# Nanobody designs against an Actinomycete sigma-70 region 4 domain-containing protein

A lone cysteine sat near the end of a helix on the target, an RNA polymerase sigma-70 region 4 domain-containing protein from Actinomycetes. Acidic and hydrophobic side chains shared that helix, and a polar strand and loop ran alongside it. Every structure and binding effect described here was computed, and none was measured in a laboratory.

Target sequence: MKEYTVTATRVHGLWELDVPGVGVTQSTTAGGAEEMVRDYLDCLGVAEADTAPIAIVWHIAPEIDARIIEAREDAAKAAELQAQASRINRETVVLLKERGMTGRDIAAVLGISEQRVSQLSKAA

Starting nanobody: QVQLQESGGGLVQAGGSLRLSCAVSGIPFRKAMAYWYRQAPGKQRELVAIILRKGSGEYADSAKGRFTISRDNTKNTVYLQMDNLKPEDTAVYYCNALYRPTDYWGQGTQVTVSS

Co-folded model of the target and the binder:
């Protein structure tokens, strides 16, 4: 299945959408860009226009683009750390239950809800 | 042979309205996207509005709130309703339709808005 990584550049108050291997189209809004690309591909007779994965890469200005990339990278690292903490908590819940601790006490010790303790116990 | 024929241009007083039409033949219009562009003397051609196959419209900043693009697939026609016209709207207006393998252009219709 062909994927399209579309480069969107802000030009004269419009979004110029470069579709690699196909051509260039435009959209007046960022939110409408994906629909515009699909309609463009379909109008040109590209067979997979309705289903092809489309990713839009936004180019506004180098310093703004860099800020967006930094925030996205930081969000990804935060998600990784959150997943690690959840894994550690799951393991800790098991260990505390083996020591005879109640779900209520486990929740208080870990600083999480009793519902969360229950969820972590069942995932094991 | 693909033909795009614009009509409805002319002279109008500022604050007035005009409705442009573009009749499209030679392609299955219901499967095409359509556009209105304009070009004022000494300026580059600029986008005014886009209409997708399913009828949703997109507008350049200069047109928002004043112009409406629409289509009638049974008549193979795209329209541009222009309200509250200003002297800076004076231009040749071009219809454009996109259908494989390329886009197709009309010859244009003059719109002149007097103060």
């Amino acid at each position: 299945m062909k994927e399209y990584t579309v480069t969107a550049t802000r030009v004269h108050g419009l979004w110029e959408l470069d579709v690699p291997g196909v051509g260039v189209t435009q959209s007046t809004t960022a939110g409408g860009a994906e629909e515009m690309v699909r309609d463009y591909l379909d109008c040109l007779g590209v067979a997979e226009a309705d289903t092809a994965p489309i990713a839009i890469v936004w180019h506004i200005a180098p310093e703004i683009d860099a800020r967006i990339i930094e925030a996205r990278e930081d969000a990804a690292k935060a998600a990784e750390l959150q997943a690690q903490a959840s894994r550690i908590n799951r393991e800790t819940v098991v260990l505390l239950k083996e020591r005879g601790m109640t779900g209520r006490d486990i929740a208080a010790v870990l600083g999480i809800s009793e519902q969360r303790v229950s969820q972590l116990s069942k995932a094991a | 042979q693909v033909q795009l024929q614009e009509s409805g241009g002319g002279l109008v007083q500022a604050g007035g309205s005009l409705r442009l039409s573009c009749a499209v033949s030679g392609i299955p219009f219901r499967k095409a996207m359509a556009y209105w562009y304009r070009q004022a003397p000494g300026k580059q051609r600029e986008l005014v509005a886009i209409i997708l196959r399913k009828g949703s419209g997109e507008y350049a900043d200069s047109a928002k709130g004043r112009f409406t693009i629409s289509r009638d697939n049974t008549k193979n026609t795209v329209y541009l309703q222009m309200d509250n016209l200003k002297p800076e709207d004076t231009a040749v207006y071009y219809c454009n339709a996109l259908y494989r393998p390329t886009d197709y252009w009309g010859q244009g219709t003059q719109v002149t808005v007097s103060s």

Residues were numbered sequentially along each chain, without an antibody numbering scheme. In the starting model, the binder's CDR3 covered the target's cysteine, C43, and its neighbours, while CDR1 touched target D39 and C43. CDR2 stretched from the acidic helix face to target Q26, S27 and T28. Framework Y37 hydrogen-bonded to target Q26, and framework L47 rested against target L14 and Q26.

Each design was made from the incumbent, the best sequence up to that point. All changes were in the binder.

## Design 1: I50→F + R100→K

Predicted affinity fell sharply with this pair, and no reliable pose emerged. Binder I50 in CDR2 had fitted against target Q26 and M36, while R100 in CDR3 had made a backbone hydrogen bond with target C43 and touched L44 and G45. Lysine kept the charge and backbone, so crowding by the phenyl ring seemed the likelier problem.

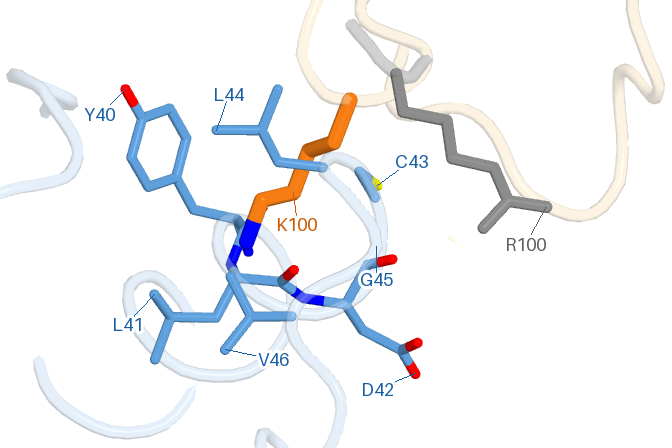
R100→K overlaid on the incumbent's pose near target C43, L44 and G45, with the old side chain gray, the new one orange and target residues blue. The close-ups each come from a single predicted structure, whose polar contacts are dashed; the text follows the consensus of the predictions, so the two can differ.

## Design 2: K31→Q + M33→W

This CDR1 variant was expected to be a much weaker binder and could not be placed confidently. Binder K31 had only grazed target C43, whereas M33 had lain against D39 and C43. A rigid indole may not have fitted where flexible methionine did, though the lost positive charge could also have mattered beside an acidic helix.

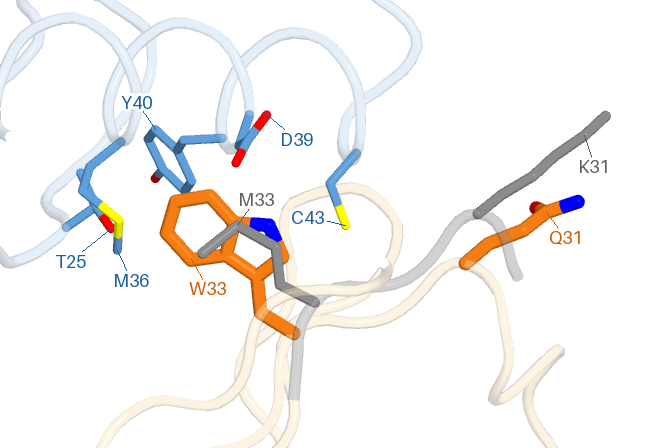
M33→W and K31→Q beside target M36, D39, Y40 and C43.

## Design 3: Y59→D + L98→G + Y99→S

The three changes scored far below the incumbent, leaving the modelled pose uncertain. Both binder tyrosines had been peripheral, Y59 near target T28 and Y99 near C43. L98, however, had covered target Y40, C43 and L44. Glycine left no side chain to bury that hydrophobic patch, a plausible contributor to the decline.

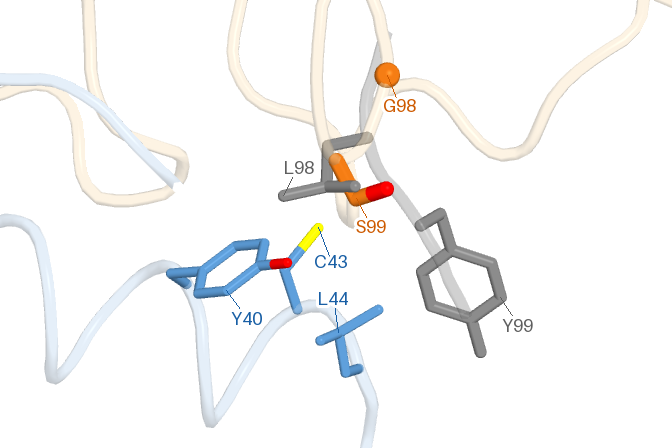
L98→G and Y99→S beside target Y40, C43 and L44.

## Design 4: K31→R + L98→F

Predicted affinity held about level, and the incumbent stayed. Binder R31 remained marginal at target C43, and F98 covered the same patch as leucine. Hydrogen bonds appeared from binder S56 to target E35 and from the Y59 backbone to target T28. Perhaps offsetting these, binder R100 lost its backbone bond with target C43, and L47 left target Q26.

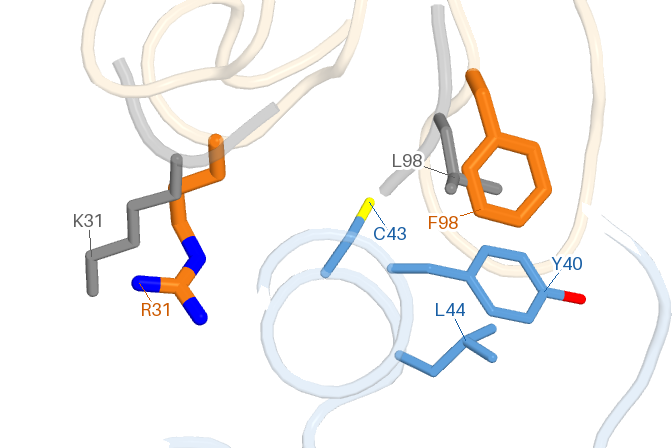
L98→F and K31→R beside target Y40, C43 and L44.

## Design 5: M33→I + L98→F

This combination scored roughly even with the incumbent and was not kept. Binder I33 added target M36 to methionine's contacts with D39 and C43, while binder E58 slipped off M36. The hydrogen-bond exchanges of design 4 recurred. Phenylalanine thus appeared tolerable at binder position 98, with no evident advantage.

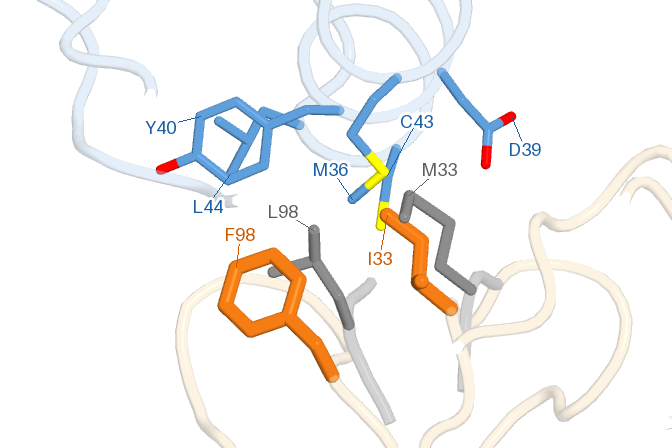
M33→I and L98→F beside target M36, D39, Y40, C43 and L44.

## Design 6: M33→I + S56→K + L98→Y

Together these were expected to hurt badly, and no dependable complex was found. Relative to design 5, the binder gained only a hydroxyl on ring 98 and a lysine in place of S56, which had skimmed target E35. The hydroxyl may have suited the hydrophobic patch poorly, or lysine may have been too long despite its complementary charge.

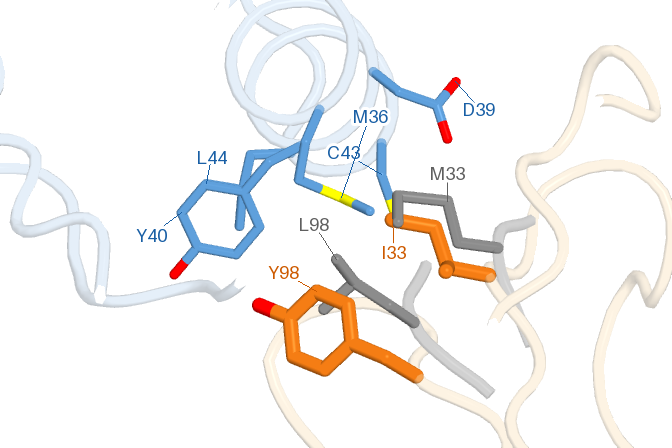
L98→Y and M33→I beside target M36, D39, Y40, C43 and L44.

## Design 7: Y59→R + Y99→P

Predicted affinity dropped steeply, with no trustworthy pose. Neither binder tyrosine had made much contact, so the contacts did not explain it. Proline restricts the backbone and might have distorted CDR3 between L98 and R100, both of which touched target C43.

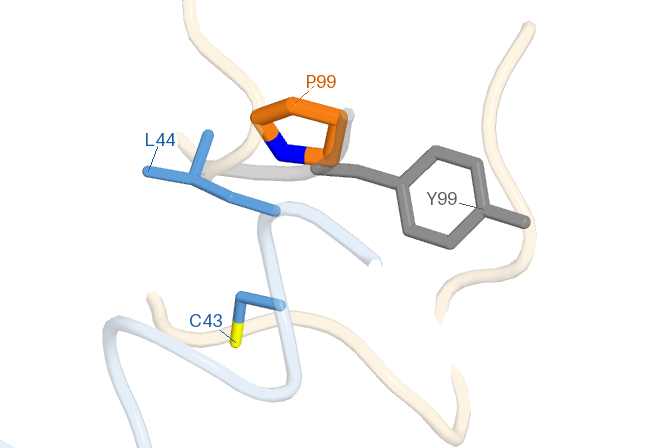
Y99→P overlaid on the incumbent's pose near target C43 and L44.

## Design 8: K54→E + L98→M + R100→Y

The model rated this a far weaker binder and settled on no clear pose. Binder K54 had formed a salt bridge with target E35, so glutamate probably turned attraction into repulsion. The two CDR3 changes also altered the side chains over target C43 and L44 and removed another positive charge, leaving the cause unresolved.

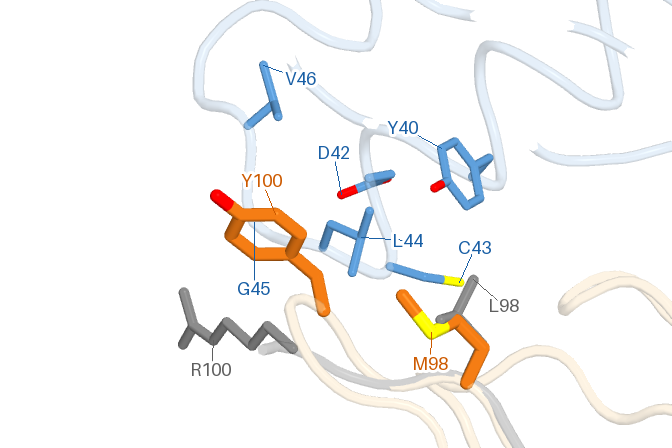
R100→Y and L98→M overlaid on the incumbent's pose near target Y40, C43 and L44.

## Design 9: E58→Q + Y59→L

Predicted affinity rose, and this CDR2 variant became the incumbent. Binder Q58 kept glutamate's hydrogen bonds to target S27 and T28, including the T28 backbone, and traded packing on M36 for S27. The L59 backbone bonded to target T28, and binder S56 to target E35.

Those last two bonds had also appeared in designs 4 and 5 without a net gain. A neutral amide may have helped by preserving hydrogen bonds while shedding negative charge near an acidic surface, but its effect was not separated from leucine's.

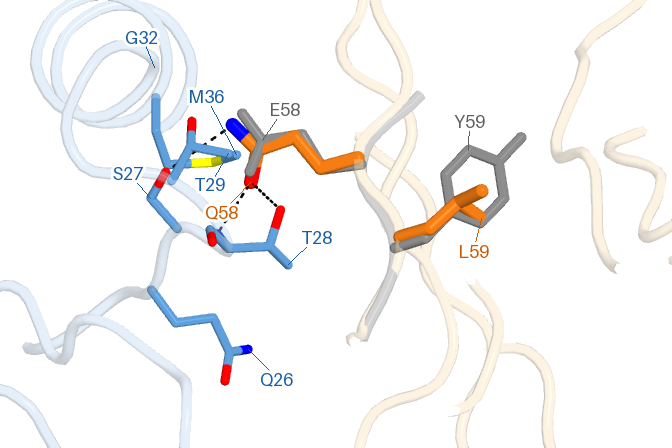
E58→Q and Y59→L beside target S27, T28, G32 and M36.

## Design 10: L52→D + L98→V + P101→F

Against the new incumbent, this set scored far lower and lacked a convincing pose. Binder L52 had lain across target E35, M36 and D39, so aspartate put a carboxylate between two others, probably at considerable cost. Valine also shortened binder residue 98, and phenylalanine added bulk where P101 had brushed target L44.

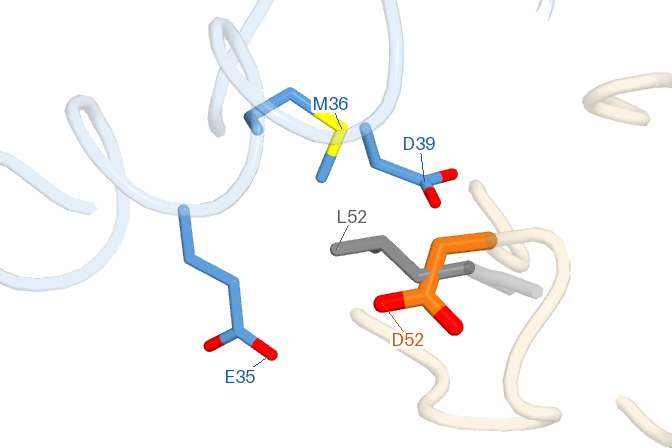
L52→D beside target E35, M36 and D39.

## Design 11: I50→M + L98→G

The pair was expected to weaken binding greatly, and its placement was unreliable. As in design 3, glycine stripped the binder's cover from target Y40, C43 and L44. Methionine at binder position 50 stayed hydrophobic but may have fitted target Q26 and M36 less snugly than branched isoleucine.

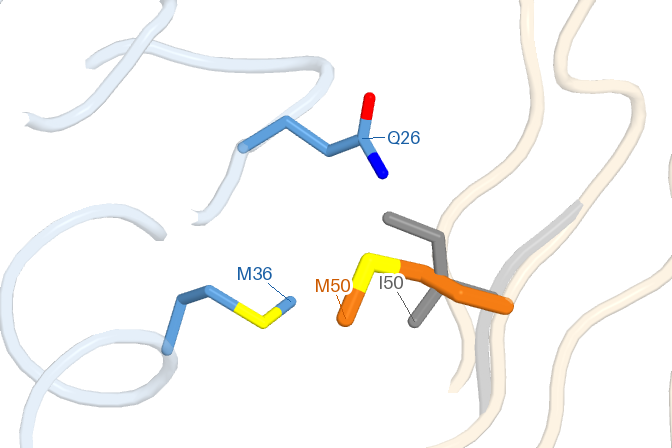
I50→M overlaid on the incumbent's pose near target Q26 and M36.

## Design 12: L59→I + R100→A

A large fall in predicted affinity followed, although the complex still had a defined pose. Binder I59 lost leucine's backbone hydrogen bond to target T28. A100 touched target C43 and L44 but lacked arginine's backbone bond with C43. Side-chain changes had apparently shifted the main chain, loosening both ends of the interface.

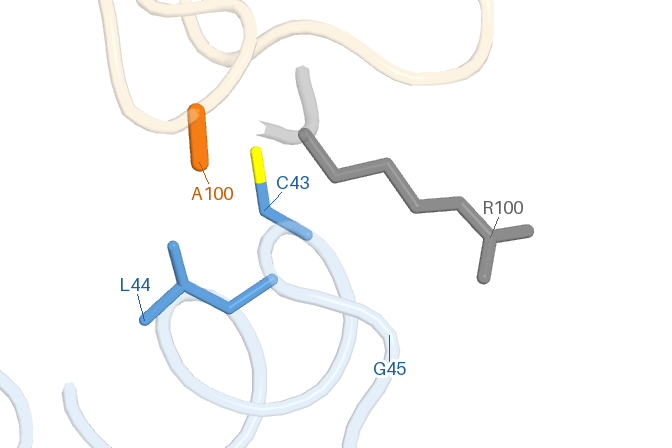
R100→A beside target C43, L44 and G45.

## Design 13: R53→K + Q58→H

This variant scored well below the incumbent. Binder K53 reproduced arginine's contacts, including salt bridges to target D39 and D42. H58, in contrast, lost every hydrogen bond to target S27 and T28 and merely leaned on M36. The bonds from binder Y37 to target Q26 and binder S56 to target E35 also vanished. The contacts pointed toward histidine, without clearing lysine.

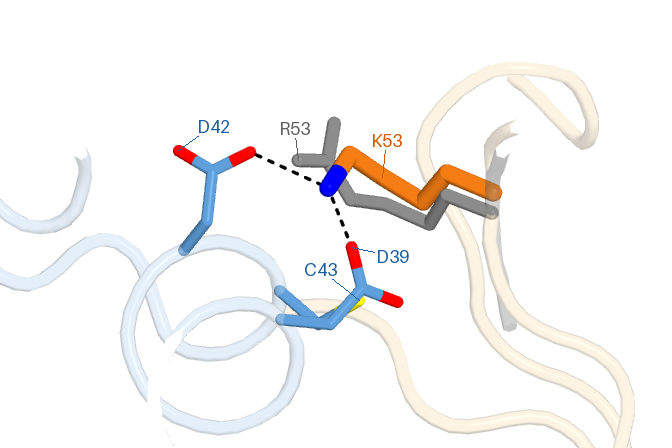
R53→K beside target D39, D42 and C43.

## Design 14: R100→V + P101→F

These neighbouring changes were expected to hurt severely and gave no credible pose. Binder R100 had bonded to the target C43 backbone, with P101 at the fringe of target L44. A branched residue followed by a large ring may have prevented CDR3 from approaching the helix end.

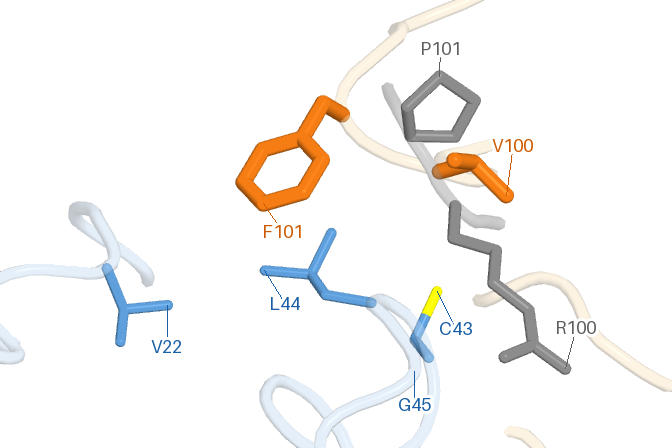
R100→V and P101→F beside target C43, L44 and G45.

## Design 15: I50→M + L59→F

Predicted affinity again fell a long way, and the pose was unresolved. All three replacements of binder I50 had now fared poorly, suggesting a close fit against target Q26 and M36. Each had a companion change, however, and here F59 could have disturbed the binder's backbone bond to target T28.

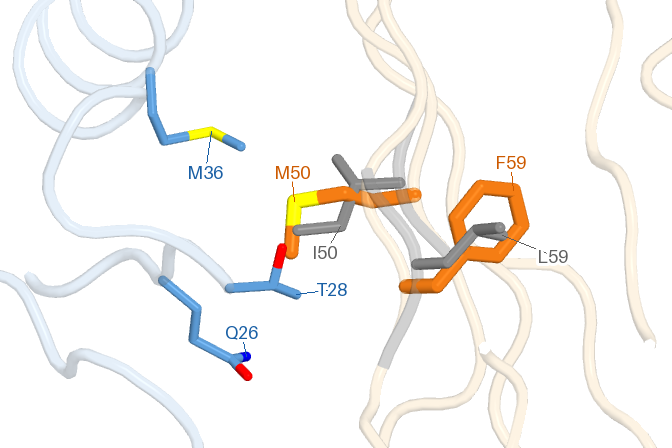
I50→M and L59→F beside target Q26, T28 and M36.

## Design 16: Y99→R + R100→K

Little change in affinity was predicted, so the incumbent remained. Binder R99 gained a hydrogen bond to the target C43 backbone, and K100 preserved arginine's contacts with C43 and L44. The extra bond brought no clear benefit. Lysine's tolerance here strengthened the suspicion against I50→F in design 1.

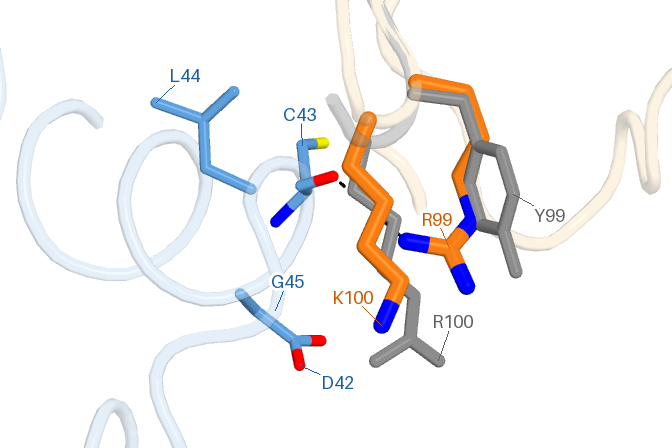
R100→K and Y99→R beside target D42, C43 and L44.

## Design 17: L59→D + L98→W + Y99→R

This trio was expected to make a much weaker binder, and no firm pose was obtained. Since binder R99 had just been tolerated, the other changes seemed likelier causes. Tryptophan may have overfilled the space at target Y40, C43 and L44, while aspartate added negative charge near target T28.

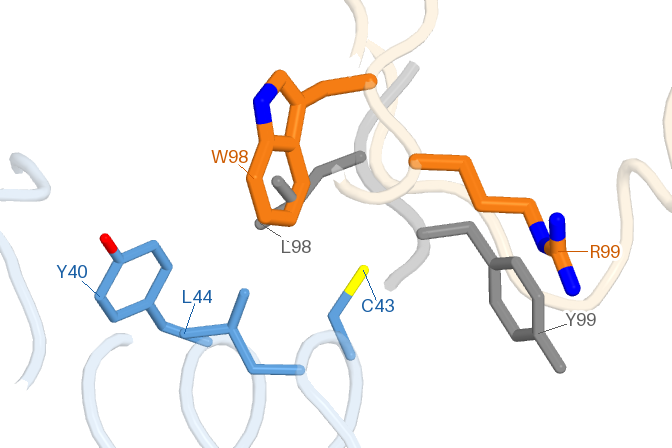
L98→W and Y99→R beside target Y40, C43 and L44.

## Design 18: M33→I + Y99→A + P101→A

The combination scored above the incumbent and replaced it. Binder I33 touched target M36, D39 and C43, as methionine had in the incumbent, and A99 stayed peripheral. A101 packed against target L44 and formed a backbone hydrogen bond with C43. Proline lacks a backbone NH, so replacing it plausibly enabled that bond, though no design isolated the change.

Elsewhere, binder R53 left target C43 and gained a salt bridge to target D50. Binder Q58 exchanged its bond with the target T28 side chain for one with the G32 backbone, and R100 gave up its contact with target L44.

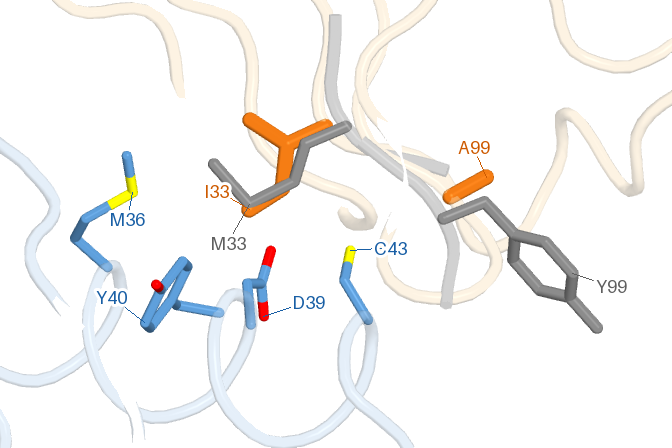
M33→I and Y99→A beside target M36, D39, Y40 and C43.

## The resulting nanobody

Design 18 was the best overall, carrying M33→I + E58→Q + Y59→L + Y99→A + P101→A. Its predicted affinity was far above the starting design's, and its interface was modelled with moderate confidence.

Final sequence: QVQLQESGGGLVQAGGSLRLSCAVSGIPFRKAIAYWYRQAPGKQRELVAIILRKGSGQLADSAKGRFTISRDNTKNTVYLQMDNLKPEDTAVYYCNALARATDYWGQGTQVTVSS

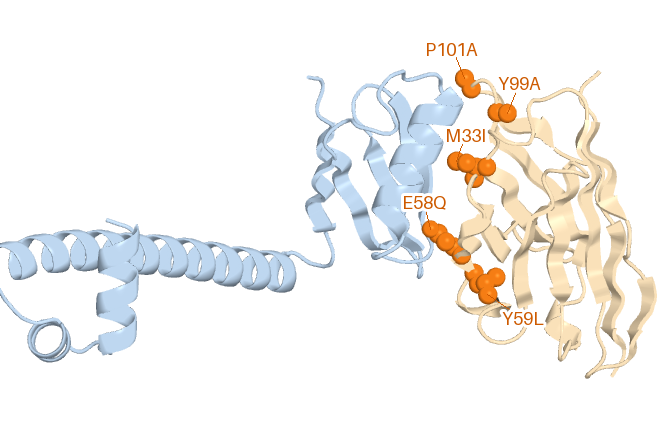
The final complex, with the target pale blue, the binder pale orange and side chains that differ from the start as orange spheres.

## What this target wanted from a binder

The predictions favored hydrophobic side chains of moderate size along the helix. Binder I33, I50 and L52 surrounded target M36, and L98 covered target Y40, C43 and L44, where phenylalanine was also tolerated. At the helix end, they favored backbone hydrogen bonds to target C43, made by binder residue 100, arginine or lysine, and by A101.

On the acidic face, the preferred model paired binder R53 with target D39, D42 and D50, and binder K31 with target D42. The polar edge took neutral hydrogen-bonding groups: binder Y37 at target Q26, S56 at target E35, Q58 at target S27, T28 and G32, and the L59 backbone at target T28.

The predictions disfavored designs with new acidic residues in CDR2, replacements of binder I50, tryptophan at 33 or 98, glycine at 98, histidine at 58, proline at 99 or phenylalanine at 101. Because every design combined changes, each of these cautions remained an inference.